# Designing a minibinder for a Nocardia DUF5753 protein

The target is a DUF5753 domain-containing protein from Nocardia.

Target sequence: MGMESVARELTSFQQSALSGLLQTADYARTMDRKFFPVETEEQIAKRVELRKRRQGVITRNRQPARLTATVHEAVLRTVIGGPRIMAAQLRHLADLSTMPNIELRVLPFRSGLPVGVATGPFTILSFGSDRNGDSIEPTVVYAEAYTGAMYFEKANDVRRYSEAYELTQRAALDVRPSRDLLREVAREHQRER

Starting binder sequence: MYYVPFNPQDTSLAFNYIVYRAIKGETDFSDEDIEILKDYFEFLDDEEKAFVQDIIDDYYRRR

Here is the predicted structure of the unmutated complex.
């Protein structure tokens, strides 16, 4: 059973750069050009196309997954591809935040470390139930490292990440103030040509 | 805890989840799972290709 056919909920915290699920093509292309400097434009375009295709898990019409995301204010202010690309990216986030299956909050700098430690970025994957009421797949946490990814499936680990997300979300701006801030920072980027 | 040694920049969450399931010993992959693996195949190194190829071959063997 694939994530795109059975994943019900995605809960994500990002602190430095956006998840691929939330990226515009220009934002994604900028990052891929930097990380793969010797690849051709054709190879980069294929990577970006694949990333955009994977966004269907939250943008498709039929049974889109629910996304609950918190992004750190640092993400909004880390300039990827220059101010015009960054402004367009932030407006895209604001637009996505109006979709019924997407909740998006911003964790401001002033909130400090809500957990008391830096957790790194992570995504909690939750799945639906089968006809017997049993979970189709156990809940797992995906934690991205530089050269690979870690999956945590033990109940205690999943609980710790869930608690960390709850603390982070409580310290974040609510959905509407977050959307307002996304649009405000987008305007700031446009002015800083 | 399971470590998936595929660089997240080379792949995707969807791809890495399939690999994670394979490392755990799962063998019942969907057509969509296999298409995701094939989409990323060209970006993998030789060792990674060999691992992914085993998953793909087993899928077709079961069909």
């Amino acid at each position: 059973m694939g994530m795109e056919s059975v994943a019900r909920e995605l809960t994500s915290f990002q602190q430095s750069a956006l998840s691929g699920l939330l990226q515009t093509a220009d934002y994604a292309r900028t990052m891929d050009r930097k990380f793969f400097p010797v690849e051709t434009e054709e190879q980069i375009a294929k990577r970006v196309e694949l990333r955009k295709r994977r966004q269907g898990v939250i943008t498709r019409n039929r049974q889109p997954a629910r996304l609950t995301a918190t992004v750190h204010e640092a993400v909004l202010r880390t300039v990827i591809g220059g101010p015009r690309i960054m402004a367009a990216q932030l407006r895209h986030l604001a637009d996505l935040s109006t979709m019924p299956n997407i909740e998006l909050r911003v964790l401001p700098f002033r909130s400090g470390l809500p957990v008391g430690v830096a957790t790194g970025p992570f995504t909690i994957l939750s799945f639906g139930s089968d006809r017997n009421g049993d979970s189709i797949e156990p809940t797992v946490v995906y934690a991205e490292a530089y050269t690979g990814a870690m999956y945590f499936e033990k109940a205690n680990d999943v609980r710790r990440y869930s608690e960390a997300y709850e603390l982070t979300q409580r310290a974040a701006l609510d959905v509407r103030p977050s959307r307002d801030l996304l649009r405000e920072v987008a305007r700031e980027h446009q002015r800083e040509r | 805890m399971y470590y998936v040694p595929f660089n997240p920049q080379d792949t995707s969450l969807a791809f890495n989840y399939i690999v994670y399931r394979a490392i755990k010993g799962e063998t019942d992959f969907s057509d969509e799972d296999i298409e995701i693996l094939k989409d990323y195949f060209e970006f993998l190194d030789d060792e990674e290709k060999a691992f992914v190829q085993d998953i793909i071959d087993d899928y077709y063997r079961r069909r």

All structures and outcomes here are computed predictions, not measurements, and real binding may differ.

## The second helix and the paired strand

Problem: D39, in the binder's second helix, rests against target L50 and forms a salt bridge with target R53. What does the swap D39->A do?

Solution: The variant ranks lower than the starting design. Alanine still touches L50 but cannot pair with R53, so the missing charge probably explains the loss.

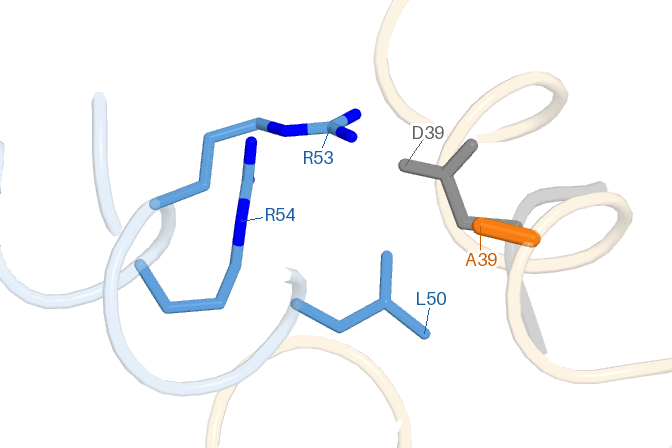
D39->A is shown near target L50, R53 and R54, with the old side chain gray, the new one orange and target residues blue. Only one of the repeated predictions is pictured each time, with dashes for its possible hydrogen bonds; the discussion ignores those that don't recur across predictions.

Problem: V4, in the binder's strand, shares a backbone hydrogen bond with target A149 and touches target Y151. How does V4->A fare?

Solution: It ranks about the same, and V4 stays. Alanine gives up the Y151 contact but keeps the backbone bond, which may matter more here.

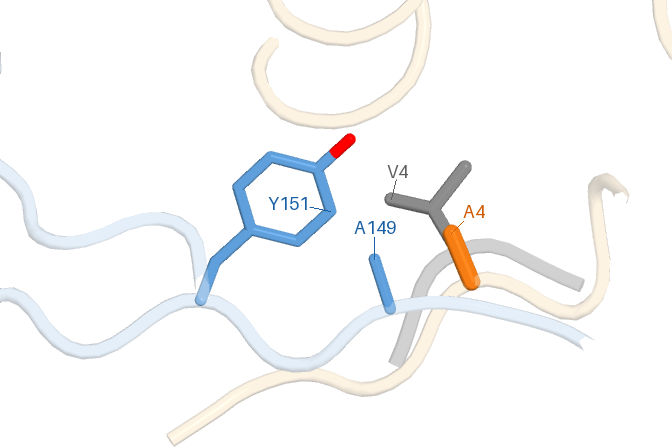
V4->A is shown beside target A149 and Y151.

Problem: Y40, in the binder's second helix, leans on target L50. What follows from Y40->E?

Solution: The swap is predicted to strengthen binding, and this variant becomes the running best. Glutamate keeps the L50 contact and adds a salt bridge with target R54, which also gains a hydrogen bond from binder S12. An acid likely suits this arginine-rich target helix.

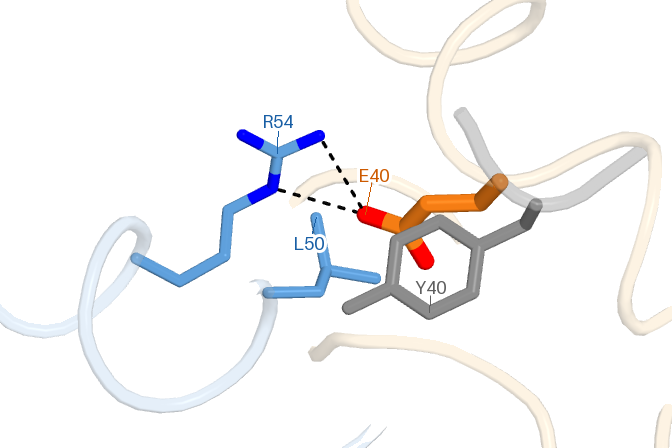
Y40->E is shown with target L50 and R54.

## Contacts across the binding face

Problem: Binder loop residue P8 touches target E144, T147 and G148. In the binder's helices, K24 forms a salt bridge with target E153 and I36 meets target R54. What happens with P8->Q + K24->H + I36->Q?

Solution: The variant ranks far lower. The binder cannot be placed reliably on the target, so there are no new contacts to interpret and no single swap to blame.

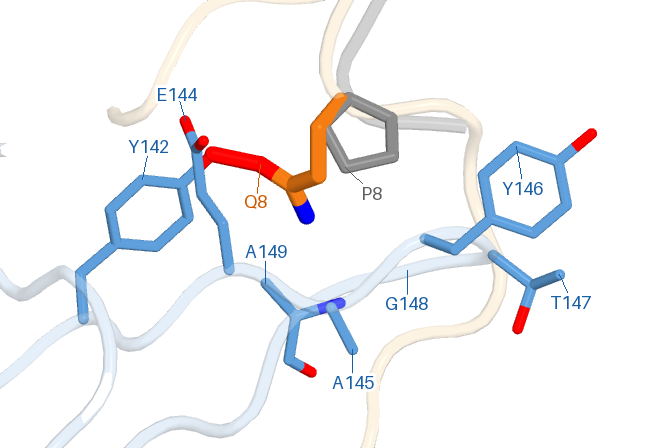
P8->Q is shown with target residues including E144, T147 and G148.

Problem: N16, in the binder's first helix, touches target Y142 and hydrogen-bonds to target Y151. In its second helix, E32 has no stable partner and D33 grazes target G2. How does N16->I + E32->S + D33->W compare with the running best?

Solution: It underperforms by a wide margin in silico. The modelled arrangement is too uncertain to show which swap is responsible, or why.

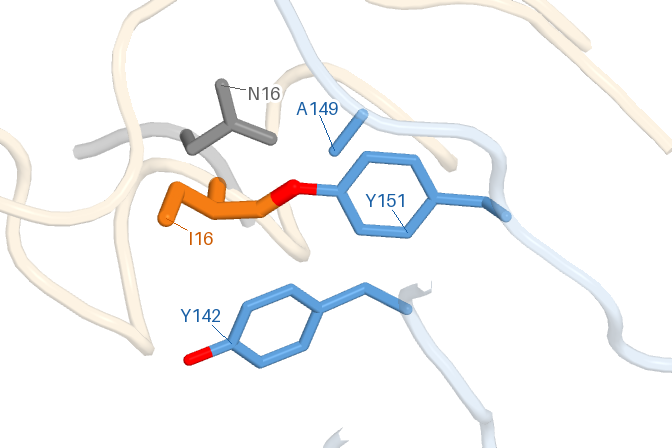
N16->I is shown near target Y142, A149 and Y151.

Problem: Binder strand residue Y2 pairs with the backbone of target Y151 and touches target E153. In the binder's second helix, E42 forms a salt bridge with target K46, while F43 lies against target K46, R47 and L50. What does Y2->L + E42->Q + F43->W do?

Solution: The combination is expected to reduce affinity sharply. L2 keeps the backbone pairing but loses E153, Q42 only brushes K46, and W43 keeps the same neighbors. The lost contacts or the bulkier ring could contribute, but their effects cannot be separated.

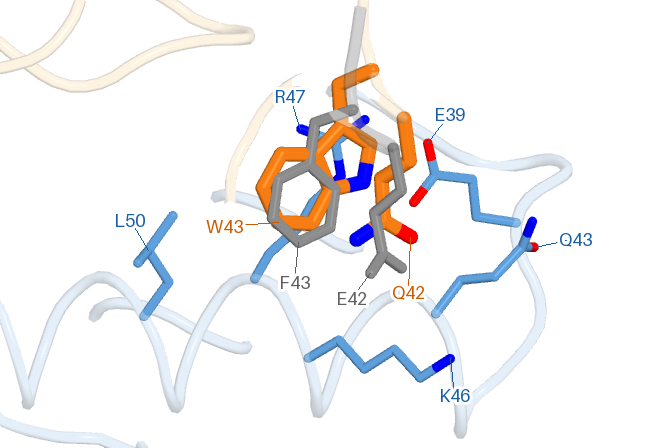
E42->Q + F43->W is shown with target residues including K46, R47 and L50.

## Side chains on the two helices

Problem: I36, in the binder's second helix, sits against target R54. What is the effect of I36->V?

Solution: Predicted binding is essentially unchanged, and I36 stays. Valine still reaches R54, so the extra carbon appears dispensable.

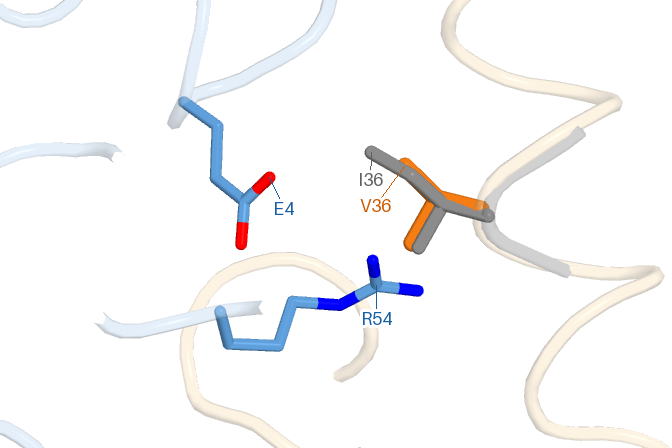
I36->V is shown with target E4 and R54.

Problem: Y17, in the binder's first helix, nestles against target L125 and F127 and has a backbone hydrogen bond with target Y151. How does Y17->W fare?

Solution: It is predicted to weaken binding. Tryptophan keeps those contacts and also presses on target V140 and Y151, but binder Y20 loses V140 and binder N16 shifts its hydrogen bond to target Y142. The larger ring may fit less well despite touching more.

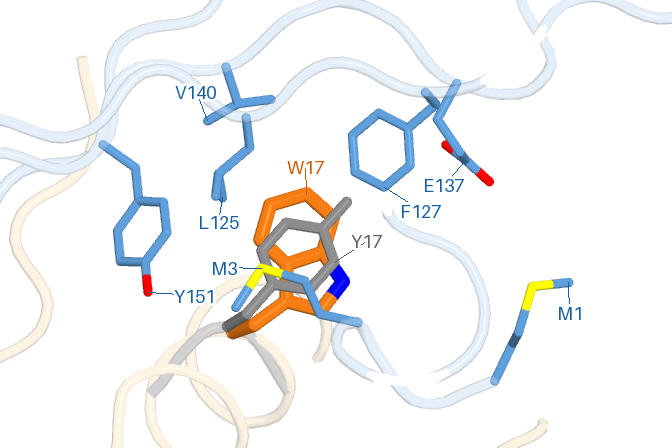
Y17->W is shown among target residues including L125, F127, V140 and Y151.

Problem: With the same binder tyrosine resting on target L125 and F127, what does Y17->G do?

Solution: This variant ranks far lower. The backbone bond with target Y151 survives, but the L125 and F127 contacts vanish. Glycine probably leaves that hydrophobic patch uncovered and may also destabilize the helix.

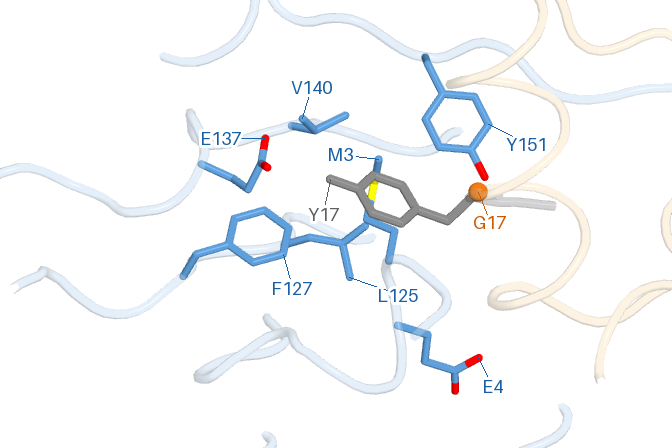
Y17->G is shown among target residues including L125, F127 and Y151.

## The loop between the strand and the first helix

Problem: Binder loop residue D10 forms a salt bridge with target R47. What follows from D10->A?

Solution: The swap is expected to enhance affinity and joins Y40->E in the running best. Alanine trades the salt bridge for contact with target F36. Binder Y3 and N7 gain hydrogen bonds to the backbones of target G148 and Y146, respectively, and binder Q9 bonds to target D32. A small nonpolar residue may let the loop settle more snugly.

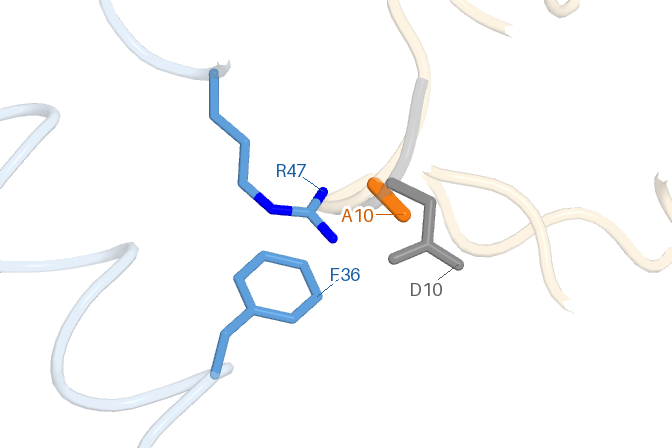
D10->A is shown with target F36 and R47.

Problem: S12, in the same binder loop, touches and hydrogen-bonds to target R54. What happens with S12->P?

Solution: A large drop in binding is predicted. Proline touches R54 without the hydrogen bond, and nearby contacts shift: target Y142 gains binder P8 and loses binder N16. The rigid ring may reshape the loop in a way that its present neighbors accommodate poorly.

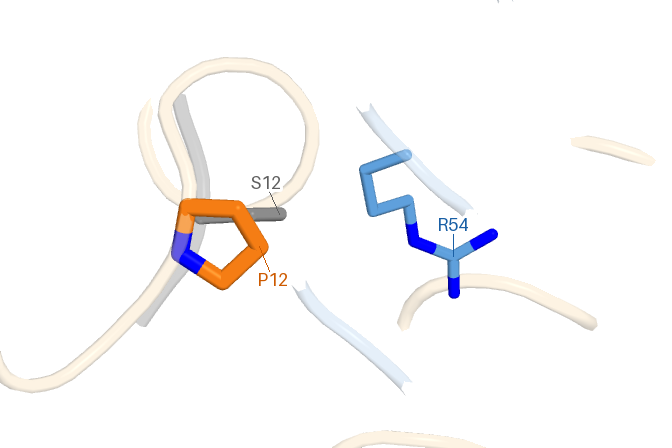
S12->P is shown beside target R54.

Problem: Binder P8 touches target E144 and G148, binder A14 in the first helix meets target M3, and binder D33 grazes target M1 and G2. How does P8->T + A14->L + D33->Y fare?

Solution: It underperforms heavily in silico. T8 and L14 keep the old partners, and Y33 reaches target M3. However, binder N7 and S12 lose their hydrogen bonds to the target, and binder A10 leaves target F36. A disturbed loop is a plausible cause, though no swap is isolated.

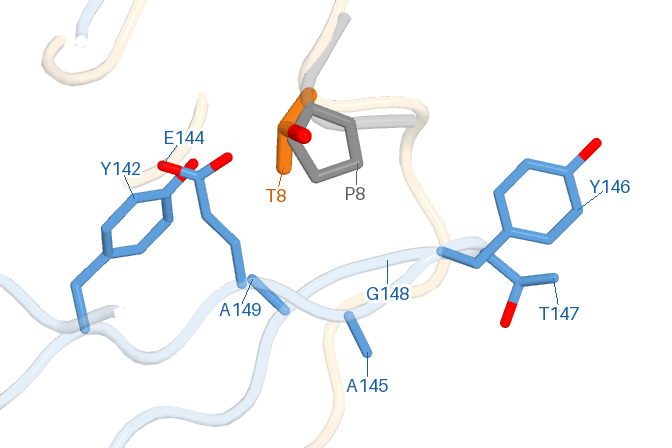
P8->T is shown with target residues including Y142, E144 and G148.

Problem: Binder loop residue T11 has no lasting target contact, binder S12 hydrogen-bonds to target R54, and binder N16 touches target Y142 and Y151, bonding to the latter. What does T11->V + S12->P + N16->S do?

Solution: The variant outperforms the running best in silico and replaces it. V11 has no stable partner, P12 touches R54, and S16 keeps the Y151 hydrogen bond. Binder Y3 gains contact with target T147, and binder P8 with target Y142. Since S12->P alone ranks far lower, context matters. Perhaps the smaller S16 accommodates the altered loop, but V11 could also contribute.

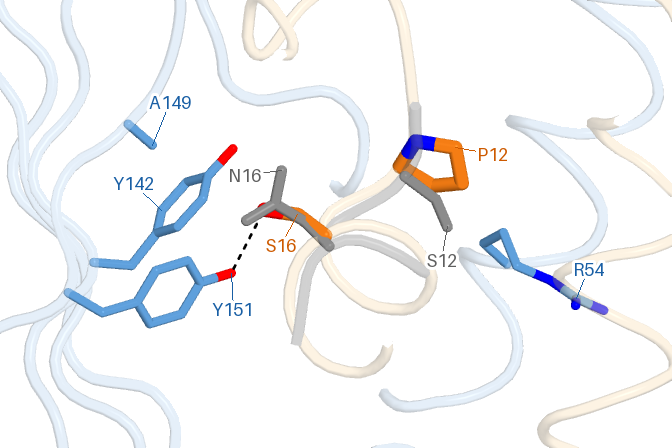
S12->P + N16->S is shown with target R54, Y142, A149 and Y151.

## Around the target's N-terminus and basic helix

Problem: D33, in the binder's second helix, lightly brushes target M1, G2 and M3. What is the effect of D33->T?

Solution: It is predicted to diminish binding. Threonine grazes only target M1, and binder R21 loses its hydrogen bond to that residue's backbone. Aspartate may help position the target's N-terminus, although such faint contacts make this uncertain.

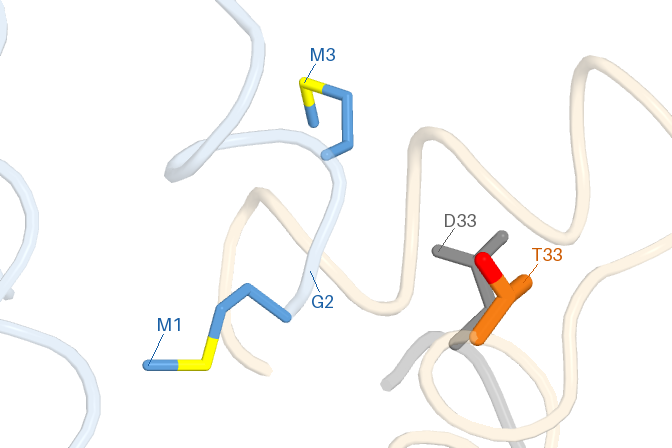
D33->T is shown near target M1, G2 and M3.

Problem: A14, in the binder's first helix, now touches target E4. How does A14->R fare?

Solution: The variant ranks lower. Arginine meets target V6 and forms no salt bridge with E4, while binder L13 and Y17 both lose target M3. The long side chain probably displaces the target's N-terminal segment.

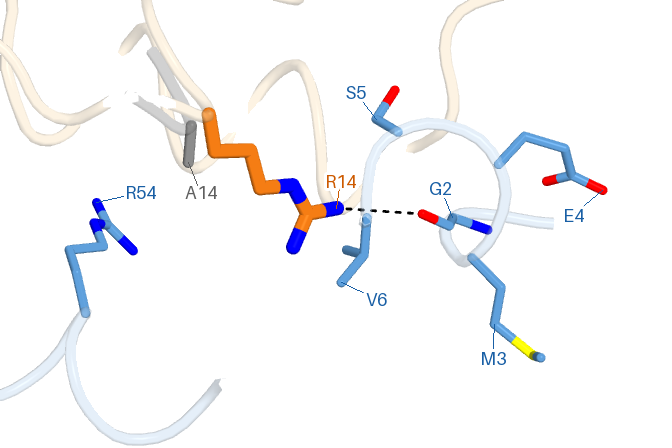
A14->R is shown with target residues including M3, E4, S5 and V6.

Problem: Binder D39 touches target L50 and forms a salt bridge with target R53. What happens with D39->W?

Solution: Affinity is expected to fall. Tryptophan contacts target M1, L50 and R54, but the salt bridge disappears and the binder's first helix loses contacts with target M3 and E4. As with alanine here, removing the acid is a likely cost.

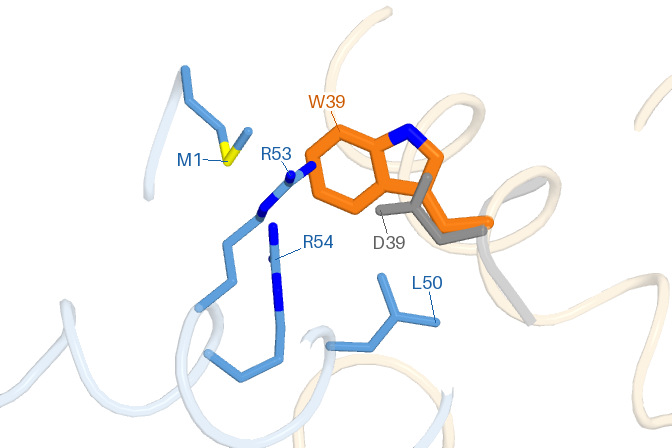
D39->W is shown with target M1, L50, R53 and R54.

## The strand and its adjoining loop

Problem: Binder V4 pairs with the backbone of target A149 and touches target Y151. What does V4->M do?

Solution: It underperforms in silico. Methionine keeps both interactions, so the local contacts do not explain the result. Farther away, binder A14 loses target E4 and binder Y17 loses target M3, which may reflect a shift caused by the longer side chain.

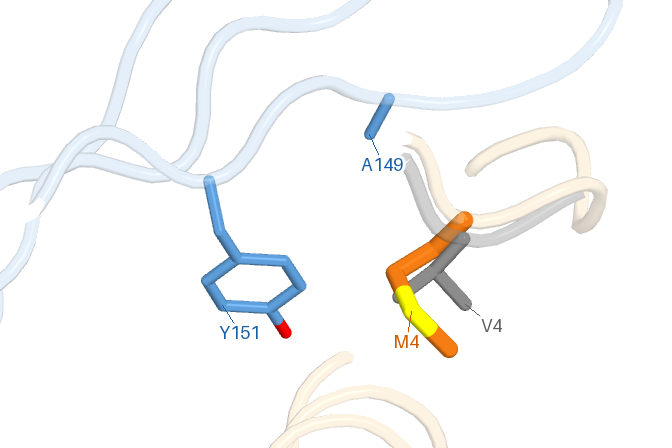
V4->M is shown beside target A149 and Y151.

Problem: Binder V4 meets target A149 and Y151. In the binder's loop, N7 touches target F35 and bonds to the backbone of target Y146, while A10 touches target F36 and has a backbone bond with target R47. How does V4->I + N7->P + A10->Y fare?

Solution: Together the swaps are predicted to weaken binding. I4 and Y10 keep the old interactions. P7 touches target F35 and T147 but loses the Y146 bond, and binder Q9 loses its bond to target Q23. Poorer loop anchoring may be responsible, though no single swap can be blamed.

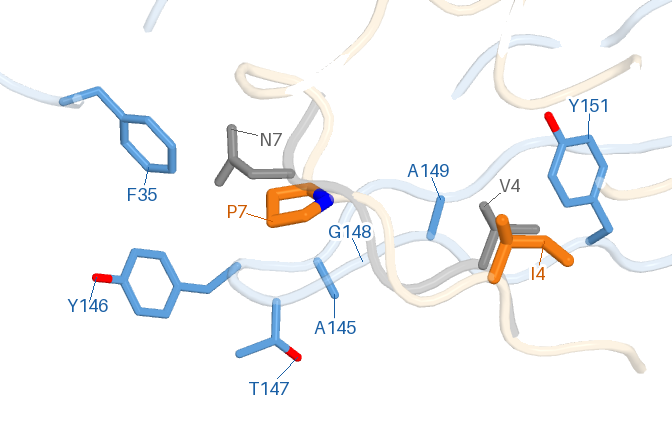
V4->I + N7->P is shown with target residues including F35, Y146, T147, A149 and Y151.

## The whole interface

The overall best design carries D10->A + T11->V + S12->P + N16->S + Y40->E. It ranks far higher than the start, and its interface is predicted with confidence.

Final binder sequence: MYYVPFNPQAVPLAFSYIVYRAIKGETDFSDEDIEILKDEFEFLDDEEKAFVQDIIDDYYRRR

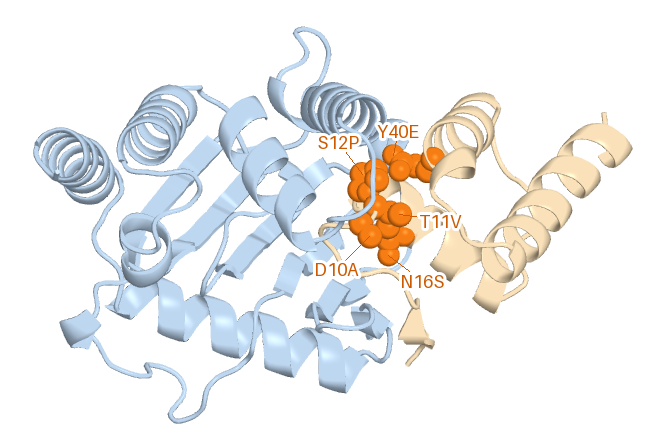
The final complex is shown with the target pale blue, the binder pale orange and side chains that differ from the start as orange spheres.

The predictions favor a binder strand whose positions 2 and 4 pair with the backbone of target Y151 and A149, with a compact side chain at 4. On the binder's first helix, they favor tyrosine at 17, covering target M3, L125 and F127, over either tryptophan or glycine. Binder Y20 and K24 engage target E153, though neither is tested alone. On the second helix, acids at 39 and 40 are favored opposite the target helix bearing R53 and R54, although the E40 salt bridge is not evident in the final model. Isoleucine and valine do about equally well at binder position 36.

In the binder's loop, the predictions favor alanine at 10 beside target F36, with N7 and Q9 supplying hydrogen bonds. Proline at 12 is favored only in the company of binder V11 and S16. The swaps they argue against are that proline alone, methionine at 4, arginine at 14, threonine at 33, and trading the acid at 39 for either a small or a bulky neutral side chain.